Reshaping a nanobody against a ribonuclease P protein

The target is the protein component of ribonuclease P, the enzyme that trims precursor tRNAs, from Candidatus Aquiluna sp. UB-MaderosW2red.

Target sequence: MLSRGFRLTGGDEIREVVKLGLRTSNQHLTLHYMISEQPKFAIVVSRAVGGAVQRNLLKRRARSAIFEIMSVQPVGLNAVLRLRPGSAKASYAEFLTSISALIKKATQ

Starting nanobody: QVQLVESGGGLVQPGGRLRLSCAASGFTFSSYNMQWYRQSPGTERELVAAILYSGKRTDYGDSVKGRFTISRDNAKTTVYLEMNSLKPEDTATYYCSAVKGSTRYWGRGTQVTVSS

Predicted structure:
């Protein structure tokens, strides 16, 4: 579970990861990241995805996916997941695979 | 008074090697993650390498992976960048950075020029 202690919540911290970090992408999202001692993640959903209700649902799905991935093998990253419109069409299983692949690449 | 002082830059031929050092003072070095960035004129500053305060984990930009190695010596309060197989594309000003949470310090940079 991504509690508030594991969320990247500061606007300055999010901006710093996006501007100064590494990045990797696939059809569903762009991952901006830096190695860190503790896992801290932020979710940004493009307005092109849809209205506020739809965007909030995608945020919740992304947090659930990250929680599941971190439950198996926690990894220290300060990261921002920027969800692309294509992620709205993905099943949860596809979305989970997609996030997991980028996190694996970021930790190699 | 915080200082990060880079050294070891210079002119080198393609295929050559350089070792950059960044001497730190004025803060608790052993609690800060250390990073190297580089910037060429007309480009954005890019992350080259990072090392956690424990020294146990490192990361590299794709363009330098396998050629550059970051290391740190907490006793000497110094971070290093070993650069091998240098290419003209590696020409840039290299900056040392120290980061802990939202606190970040920058050095003034050292020039690396790779040219025949």
């Amino acid at each position: 579970m991504l509690s508030r202690g594991f969320r990247l919540t500061g606007g300055d911290e999010i901006r710093e990861v996006v501007k100064l970090g590494l990045r990797t992408s696939n059809q569903h999202l762009t991952l901006h990241y830096m190695i860190s001692e503790q896992p801290k993640f932020a979710i940004v959903v493009s307005r092109a995805v849809g209205g506020a209700v739809q965007r909030n649902l995608l945020k919740r799905r992304a947090r659930s996916a990250i929680f599941e991935i971190m439950s198996v093998q926690p990894v220290g990253l300060n990261a921002v997941l920027r969800l692309r419109p294509g992620s709205a069409k993905a099943s949860y299983a596809e979305f989970l695979t997609s996030i997991s692949a980028l996190i694996k690449k970021a930790t190699q | 008074q915080v200082q990060l002082v880079e050294s070891g830059g210079g002119l080198v031929q393609p295929g050559g090697r350089l070792r950059l050092s960044c001497a730190a003072s004025g803060f608790t070095f052993s609690s800060y993650n250390m990073q190297w960035y580089r910037q060429s004129p007309g480009t954005e500053r890019e992350l080259v390498a990072a090392i956690l305060y424990s020294g146990k984990r490192t990361d590299y930009g794709d363009s330098v992976k396998g050629r550059f190695t970051i290391s740190r010596d907490n006793a000497k309060t110094t971070v290093y960048l070993e650069m091998n197989s240098l290419k003209p594309e590696d020409t840039a000003t290299y900056y040392c950075s120290a980061v802990k949470g939202s606190t970040r310090y920058w050095g003034r940079g050292t020039q690396v020029t790779v040219s025949s």

The site spans the target's helical Glu16 and Leu20, strand residues Leu22, Met34 and Ile35, and loop residues Ser36, Glu37 and Gly76. Numbering is sequential along each chain, with no antibody scheme applied.

Structures and binding verdicts alike are computed, and none has been checked by experiment. Every swap is in the nanobody, and each variant is built on and compared with the reference, the best design so far.

1. What does Asn33Arg + Tyr53Trp + Gly101Phe, one swap in each CDR loop, do? Prediction: it gives a much poorer binder. In the reference, Asn33 hydrogen-bonds to target Glu37, Tyr53 packs against that same residue, and Gly101 grazes target Glu13. The variant has no reliable pose. Three larger side chains may crowd the interface, but none can be singled out.

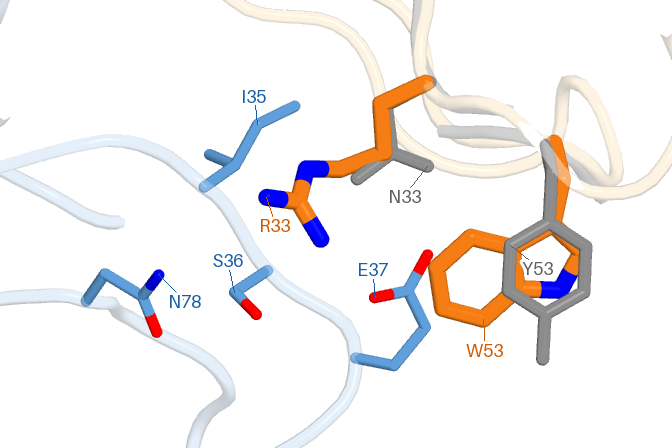
Asn33Arg and Tyr53Trp laid onto the reference pose near target Ile35, Ser36 and Glu37, with old side chains gray, new ones orange and target residues blue. Each close-up shows one of several predicted models, with close polar atoms joined by dashes; the text counts only contacts that most of the models share.

2. How does Arg57Pro in CDR2 fare? Prediction: binding is far poorer. Arg57 lies against target Ile35 and hydrogen-bonds to the backbone of target Ser36 and Gly76. Proline cannot donate those bonds and restricts the backbone, which may explain why no convincing complex emerges.

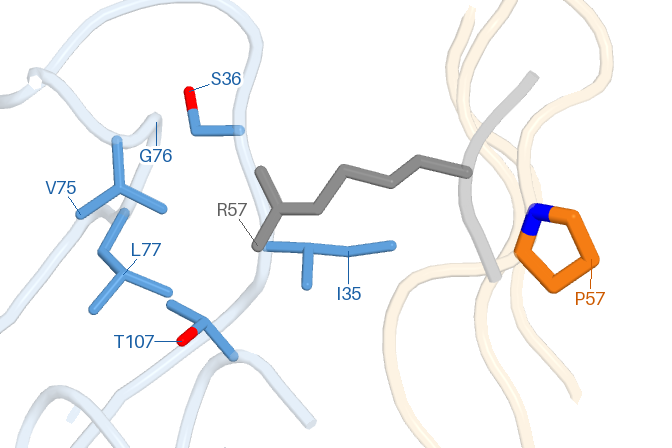
Arg57Pro laid onto the reference pose, with target Ile35, Ser36 and Gly76.

3. What about Ser31Lys in CDR1? Prediction: this is a much poorer binder, with no dependable pose. Ser31 has no lasting contact with the target, so the contacts leave the result unexplained.

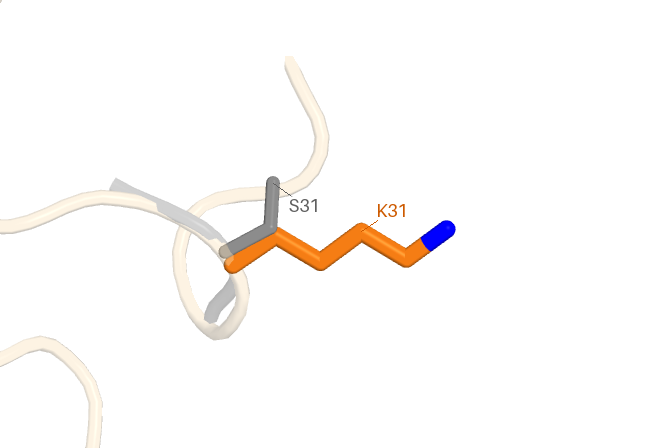
Ser31Lys laid onto the reference pose, with no target residue near enough to draw.

4. And Ser31Lys + Ser54Asn + Val99Lys? Prediction: a better binder, which becomes the reference. In CDR3, Val99 had no steady partner, whereas Lys99 packs against target Glu16 and forms a salt bridge with it. Positions 31 and 54 still make no lasting contact. Elsewhere, the nanobody's Gln35 gains target Met34, and its Leu47 gains target Gly21. The charge pair is a plausible cause, though no variant isolates it.

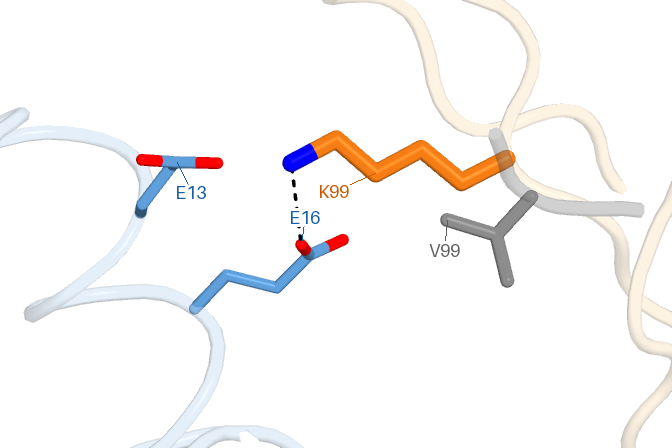
Val99Lys with target Glu13 and Glu16.

5. What happens with Asp59Phe in CDR2? Prediction: the variant binds far more poorly. Asp59 rests against target Ile35. A hydrophobic ring might seem a natural partner for isoleucine, but the model finds no trustworthy pose, perhaps because the ring is too big.

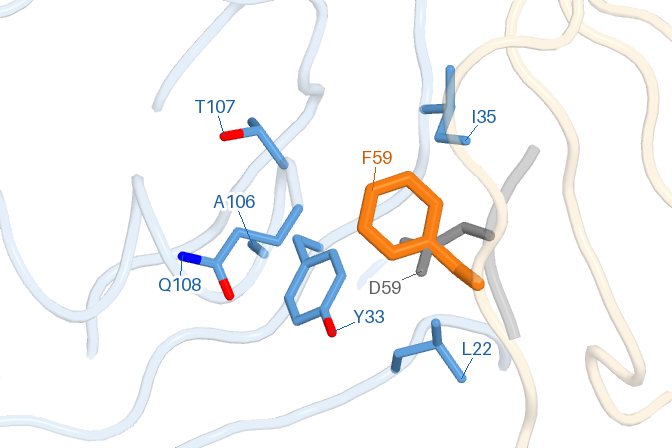
Asp59Phe with target Leu22, Tyr33 and Ile35.

6. Where does Leu52Ala + Lys99Val + Gly101Asp lead? Prediction: to a much poorer binder with no settled pose. Alanine trims away the CDR2 leucine that packs on target Ile35 and Ser36, and valine cannot keep the salt bridge to target Glu16. Asp101, at a position without a steady contact, adds negative charge near an acidic patch. Any of these could contribute.

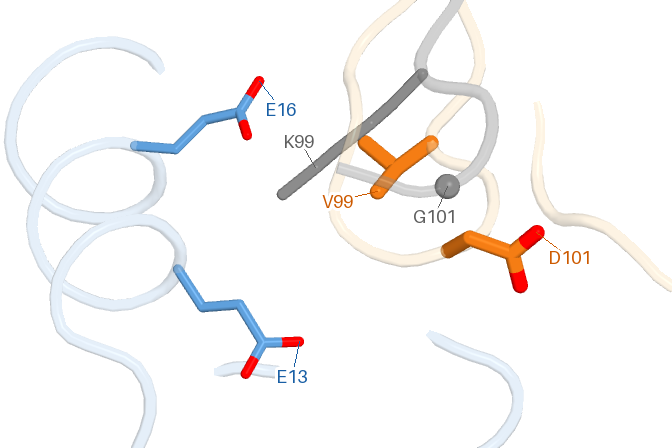
Lys99Val and Gly101Asp with target Glu13 and Glu16.

7. What is the effect of Tyr53Ser in CDR2? Prediction: the variant is a better binder and takes over as the reference. Tyr53 packed against target Glu37 and hydrogen-bonded to it, while serine only brushes it. Lost contacts do not explain a gain, though an aromatic ring may sit awkwardly here.

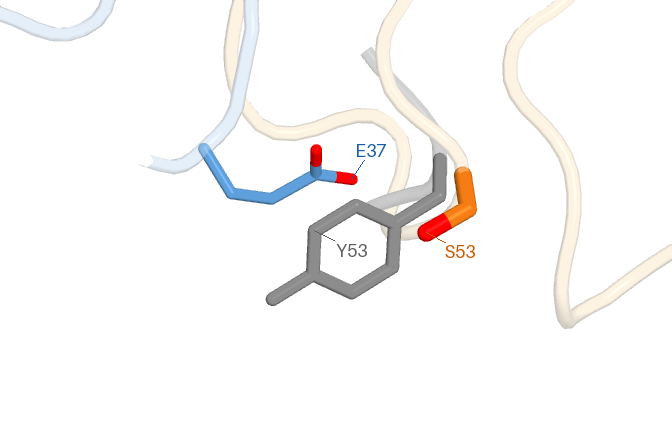
Tyr53Ser with target Glu37.

8. How does Asn33Trp in CDR1 compare? Prediction: it is a far poorer binder. Asn33 by now only skims target Ile35 and Glu37, yet tryptophan in its place leaves no credible pose. The gap may be too narrow for a rigid double ring.

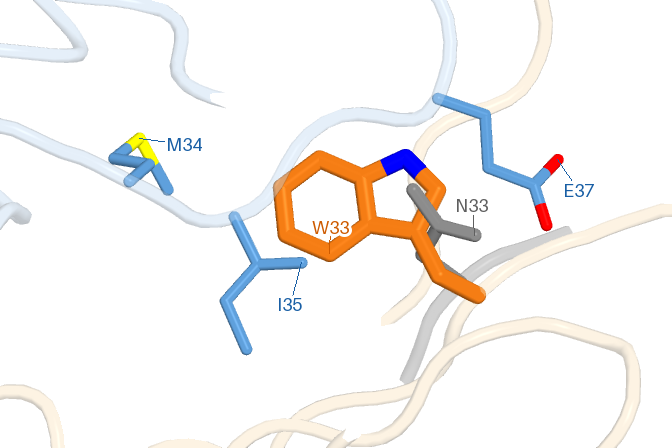
Asn33Trp with target Met34, Ile35 and Glu37.

9. What comes of Leu52Phe? Prediction: much poorer binding. Leu52 fits against target Ile35 and Ser36. Phenylalanine is also hydrophobic, but the pose becomes uncertain, suggesting that shape matters here as well as greasiness.

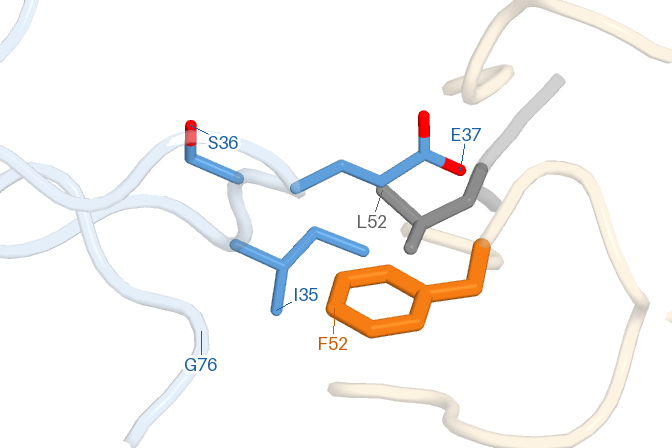
Leu52Phe with target Ile35, Ser36, Glu37 and Gly76.

10. What does Ala50Glu in CDR2 do? Prediction: it makes a far poorer binder. Ala50 packs on target Ile35. Glutamate keeps that contact, adds target Met34 and hydrogen-bonds to the Ile35 backbone. The nanobody's Leu52 and Asn54 also reach target Glu37, but its Arg57 loses the bond to target Ser36. That loss, or the cost of burying a charge beside hydrophobic residues, may outweigh the added contacts.

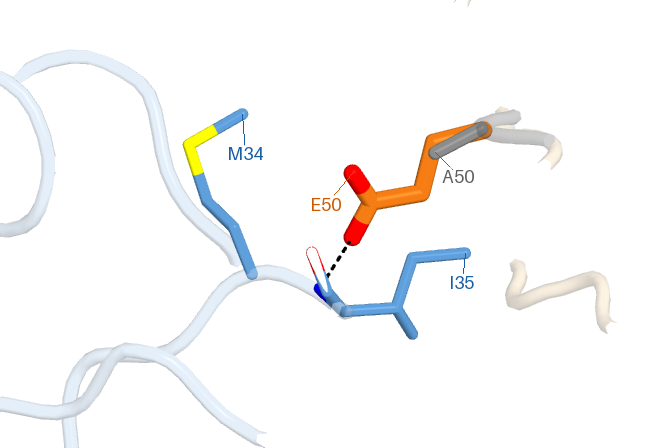
Ala50Glu with target Met34 and Ile35.

11. And Leu52Tyr? Prediction: a much poorer binder. Leucine's packing on target Ile35 and Ser36 gives way to an unreliable pose. As with phenylalanine, the flat ring probably suits this spot less well than a branched chain.

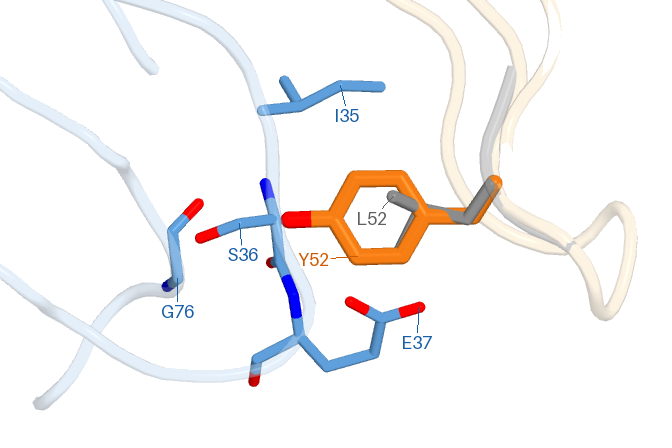
Leu52Tyr laid onto the reference pose, with target Ile35, Ser36 and Glu37.

12. How does Ile51Leu + Leu52Phe + Asp59Asn, all in CDR2, perform? Prediction: it binds far more poorly, with no clear pose. All three original residues meet target Ile35, though Ile51 does so only faintly. Leu52Phe was damaging alone, so little can be learned about its two conservative companions.

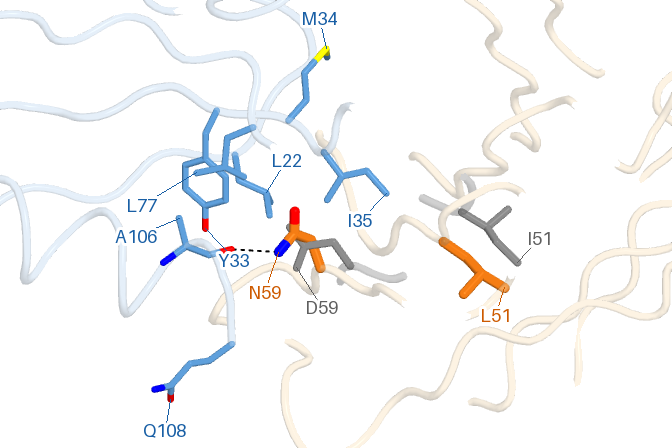
Asp59Asn and Ile51Leu with target Leu22, Met34 and Ile35.

13. What about Leu52Tyr + Asp59Tyr + Arg104His? Prediction: this variant is a much poorer binder and lacks a convincing pose. Rings replace two residues that pack on target Ile35. In CDR3, shorter and mostly neutral histidine replaces an arginine that forms a salt bridge with target Glu16. Leu52Tyr could account for the drop by itself.

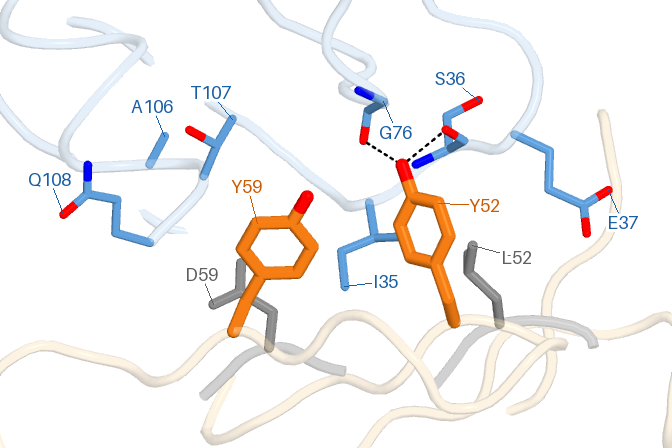
Asp59Tyr and Leu52Tyr with target Ile35, Ser36 and Thr107.

14. What follows from Ile51Val + Leu52Arg + Asp59Phe? Prediction: far poorer binding, without a dependable pose. Valine shortens a side chain that hardly meets target Ile35, while arginine puts a charge where leucine packed against it. Asp59Phe already did harm alone, so the other swaps cannot be judged separately.

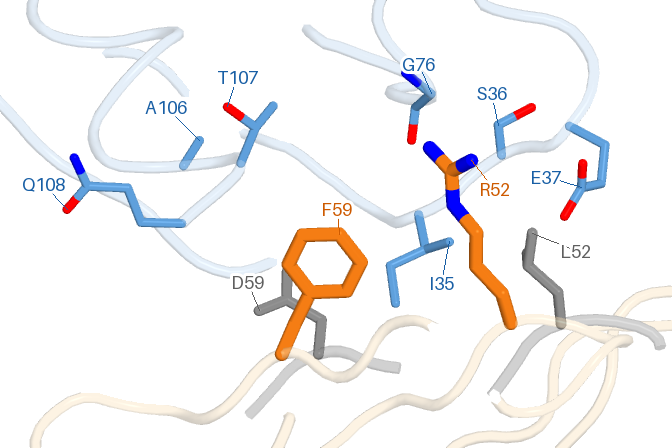
Asp59Phe and Leu52Arg with target Ile35, Ser36 and Glu37.

15. How does Gln35Val + Ile51Trp + Thr58Ile turn out? Prediction: it is a much poorer binder. The nanobody's Gln35, in CDR1, packed on target Met34, while Ile51 and Thr58 only grazed target Ile35. No firm pose remains. Lost reach at 35 or a CDR2 distorted by tryptophan are possible reasons.

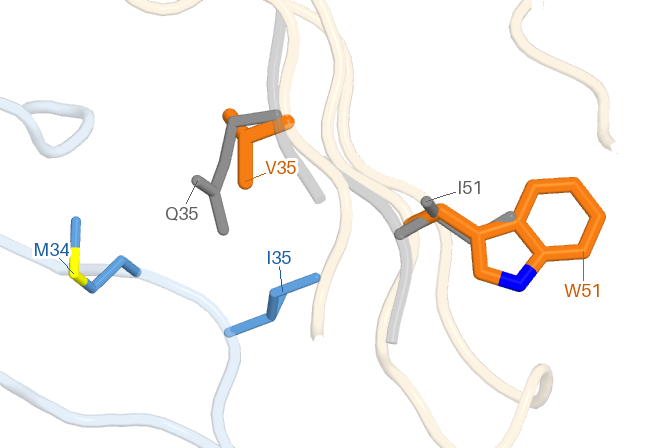
Gln35Val and Ile51Trp with target Met34 and Ile35.

16. What does Asn33Gln + Ser53Met + Asp59Ser do? Prediction: it yields a better binder, the new reference. Gln33, one carbon longer than asparagine, turns a glancing contact into a hydrogen bond with the backbone of target Ile35. Flexible Met53 packs on target Glu37, which serine scarcely reached, and Ser59 keeps the Ile35 contact without a charge. The nanobody's Lys99 shifts its packing from target Glu16 to Met34 while keeping its salt bridge, its Gln35 lets go of Met34, and its Arg104 gains target Leu20. The credit belongs to the swaps as a set.

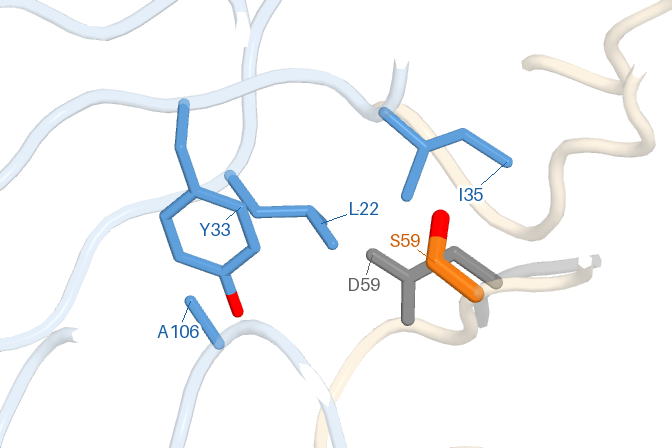
Asp59Ser with target Leu22, Tyr33 and Ile35.

17. What happens with Ala50Asn + Ser59Met + Gly101Lys? Prediction: the variant is a far poorer binder. Asn50 still packs on target Ile35, and Met59 extends from that residue to target Leu22 and Tyr33. Position 101 trades a faint touch on target Glu16 for one on Glu13, and Lys99 loses target Met34. The contacts give no clear cause, though a larger polar residue at 50 may again be costly.

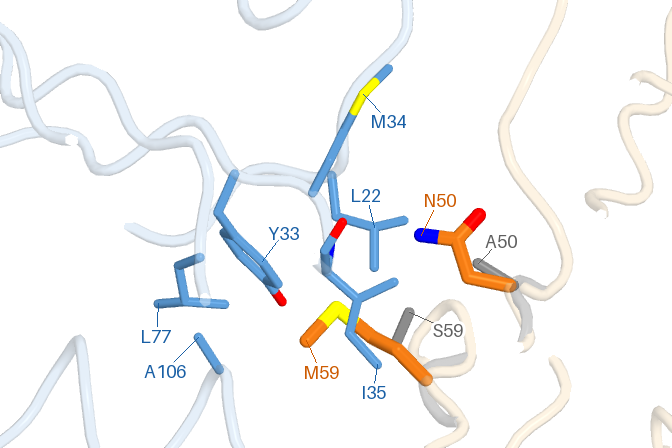
Ser59Met and Ala50Asn with target Leu22, Tyr33, Met34 and Ile35.

The best design overall is variant 16, a far better predicted binder than the start, with a confidently modelled interface. It carries Ser31Lys + Asn33Gln + Tyr53Met + Ser54Asn + Asp59Ser + Val99Lys.

Final nanobody: QVQLVESGGGLVQPGGRLRLSCAASGFTFSKYQMQWYRQSPGTERELVAAILMNGKRTSYGDSVKGRFTISRDNAKTTVYLEMNSLKPEDTATYYCSAKKGSTRYWGRGTQVTVSS

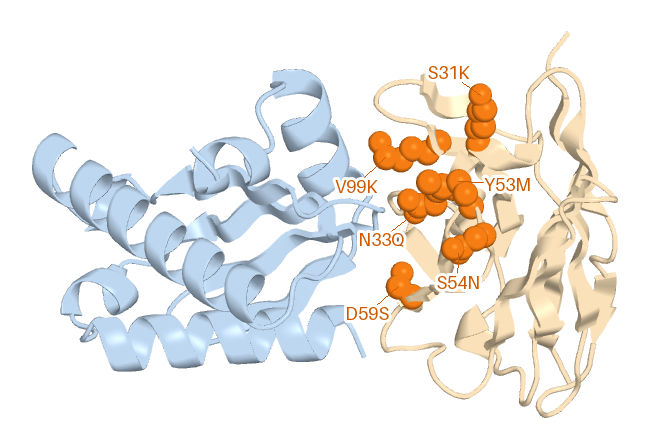
The final complex, with the target pale blue, the nanobody pale orange and side chains that differ from the start as orange spheres.

What does this target want? The predictions favor a close fit around its Ile35, supplied by small Ala50 and Ser59, branched Leu52, and Arg57. They also favor hydrogen-bond donors for its backbone: Gln33 for target Ile35, and Arg57 for target Ser36 and Gly76. Beside target Glu37, serine or flexible methionine at 53 appears preferable to a ring.

On the helix, the favored design pairs target Glu16 with two positive side chains, Lys99 and Arg104. Framework Tyr37, Leu47 and Trp106 cover the target's hydrophobic stretch from Leu20 to Leu22, although those positions were never varied.

The predictions argue against aromatic rings at 33, 52 and 59, proline at 57, and larger polar residues at 50. Extra contacts alone are no guarantee of better predicted binding.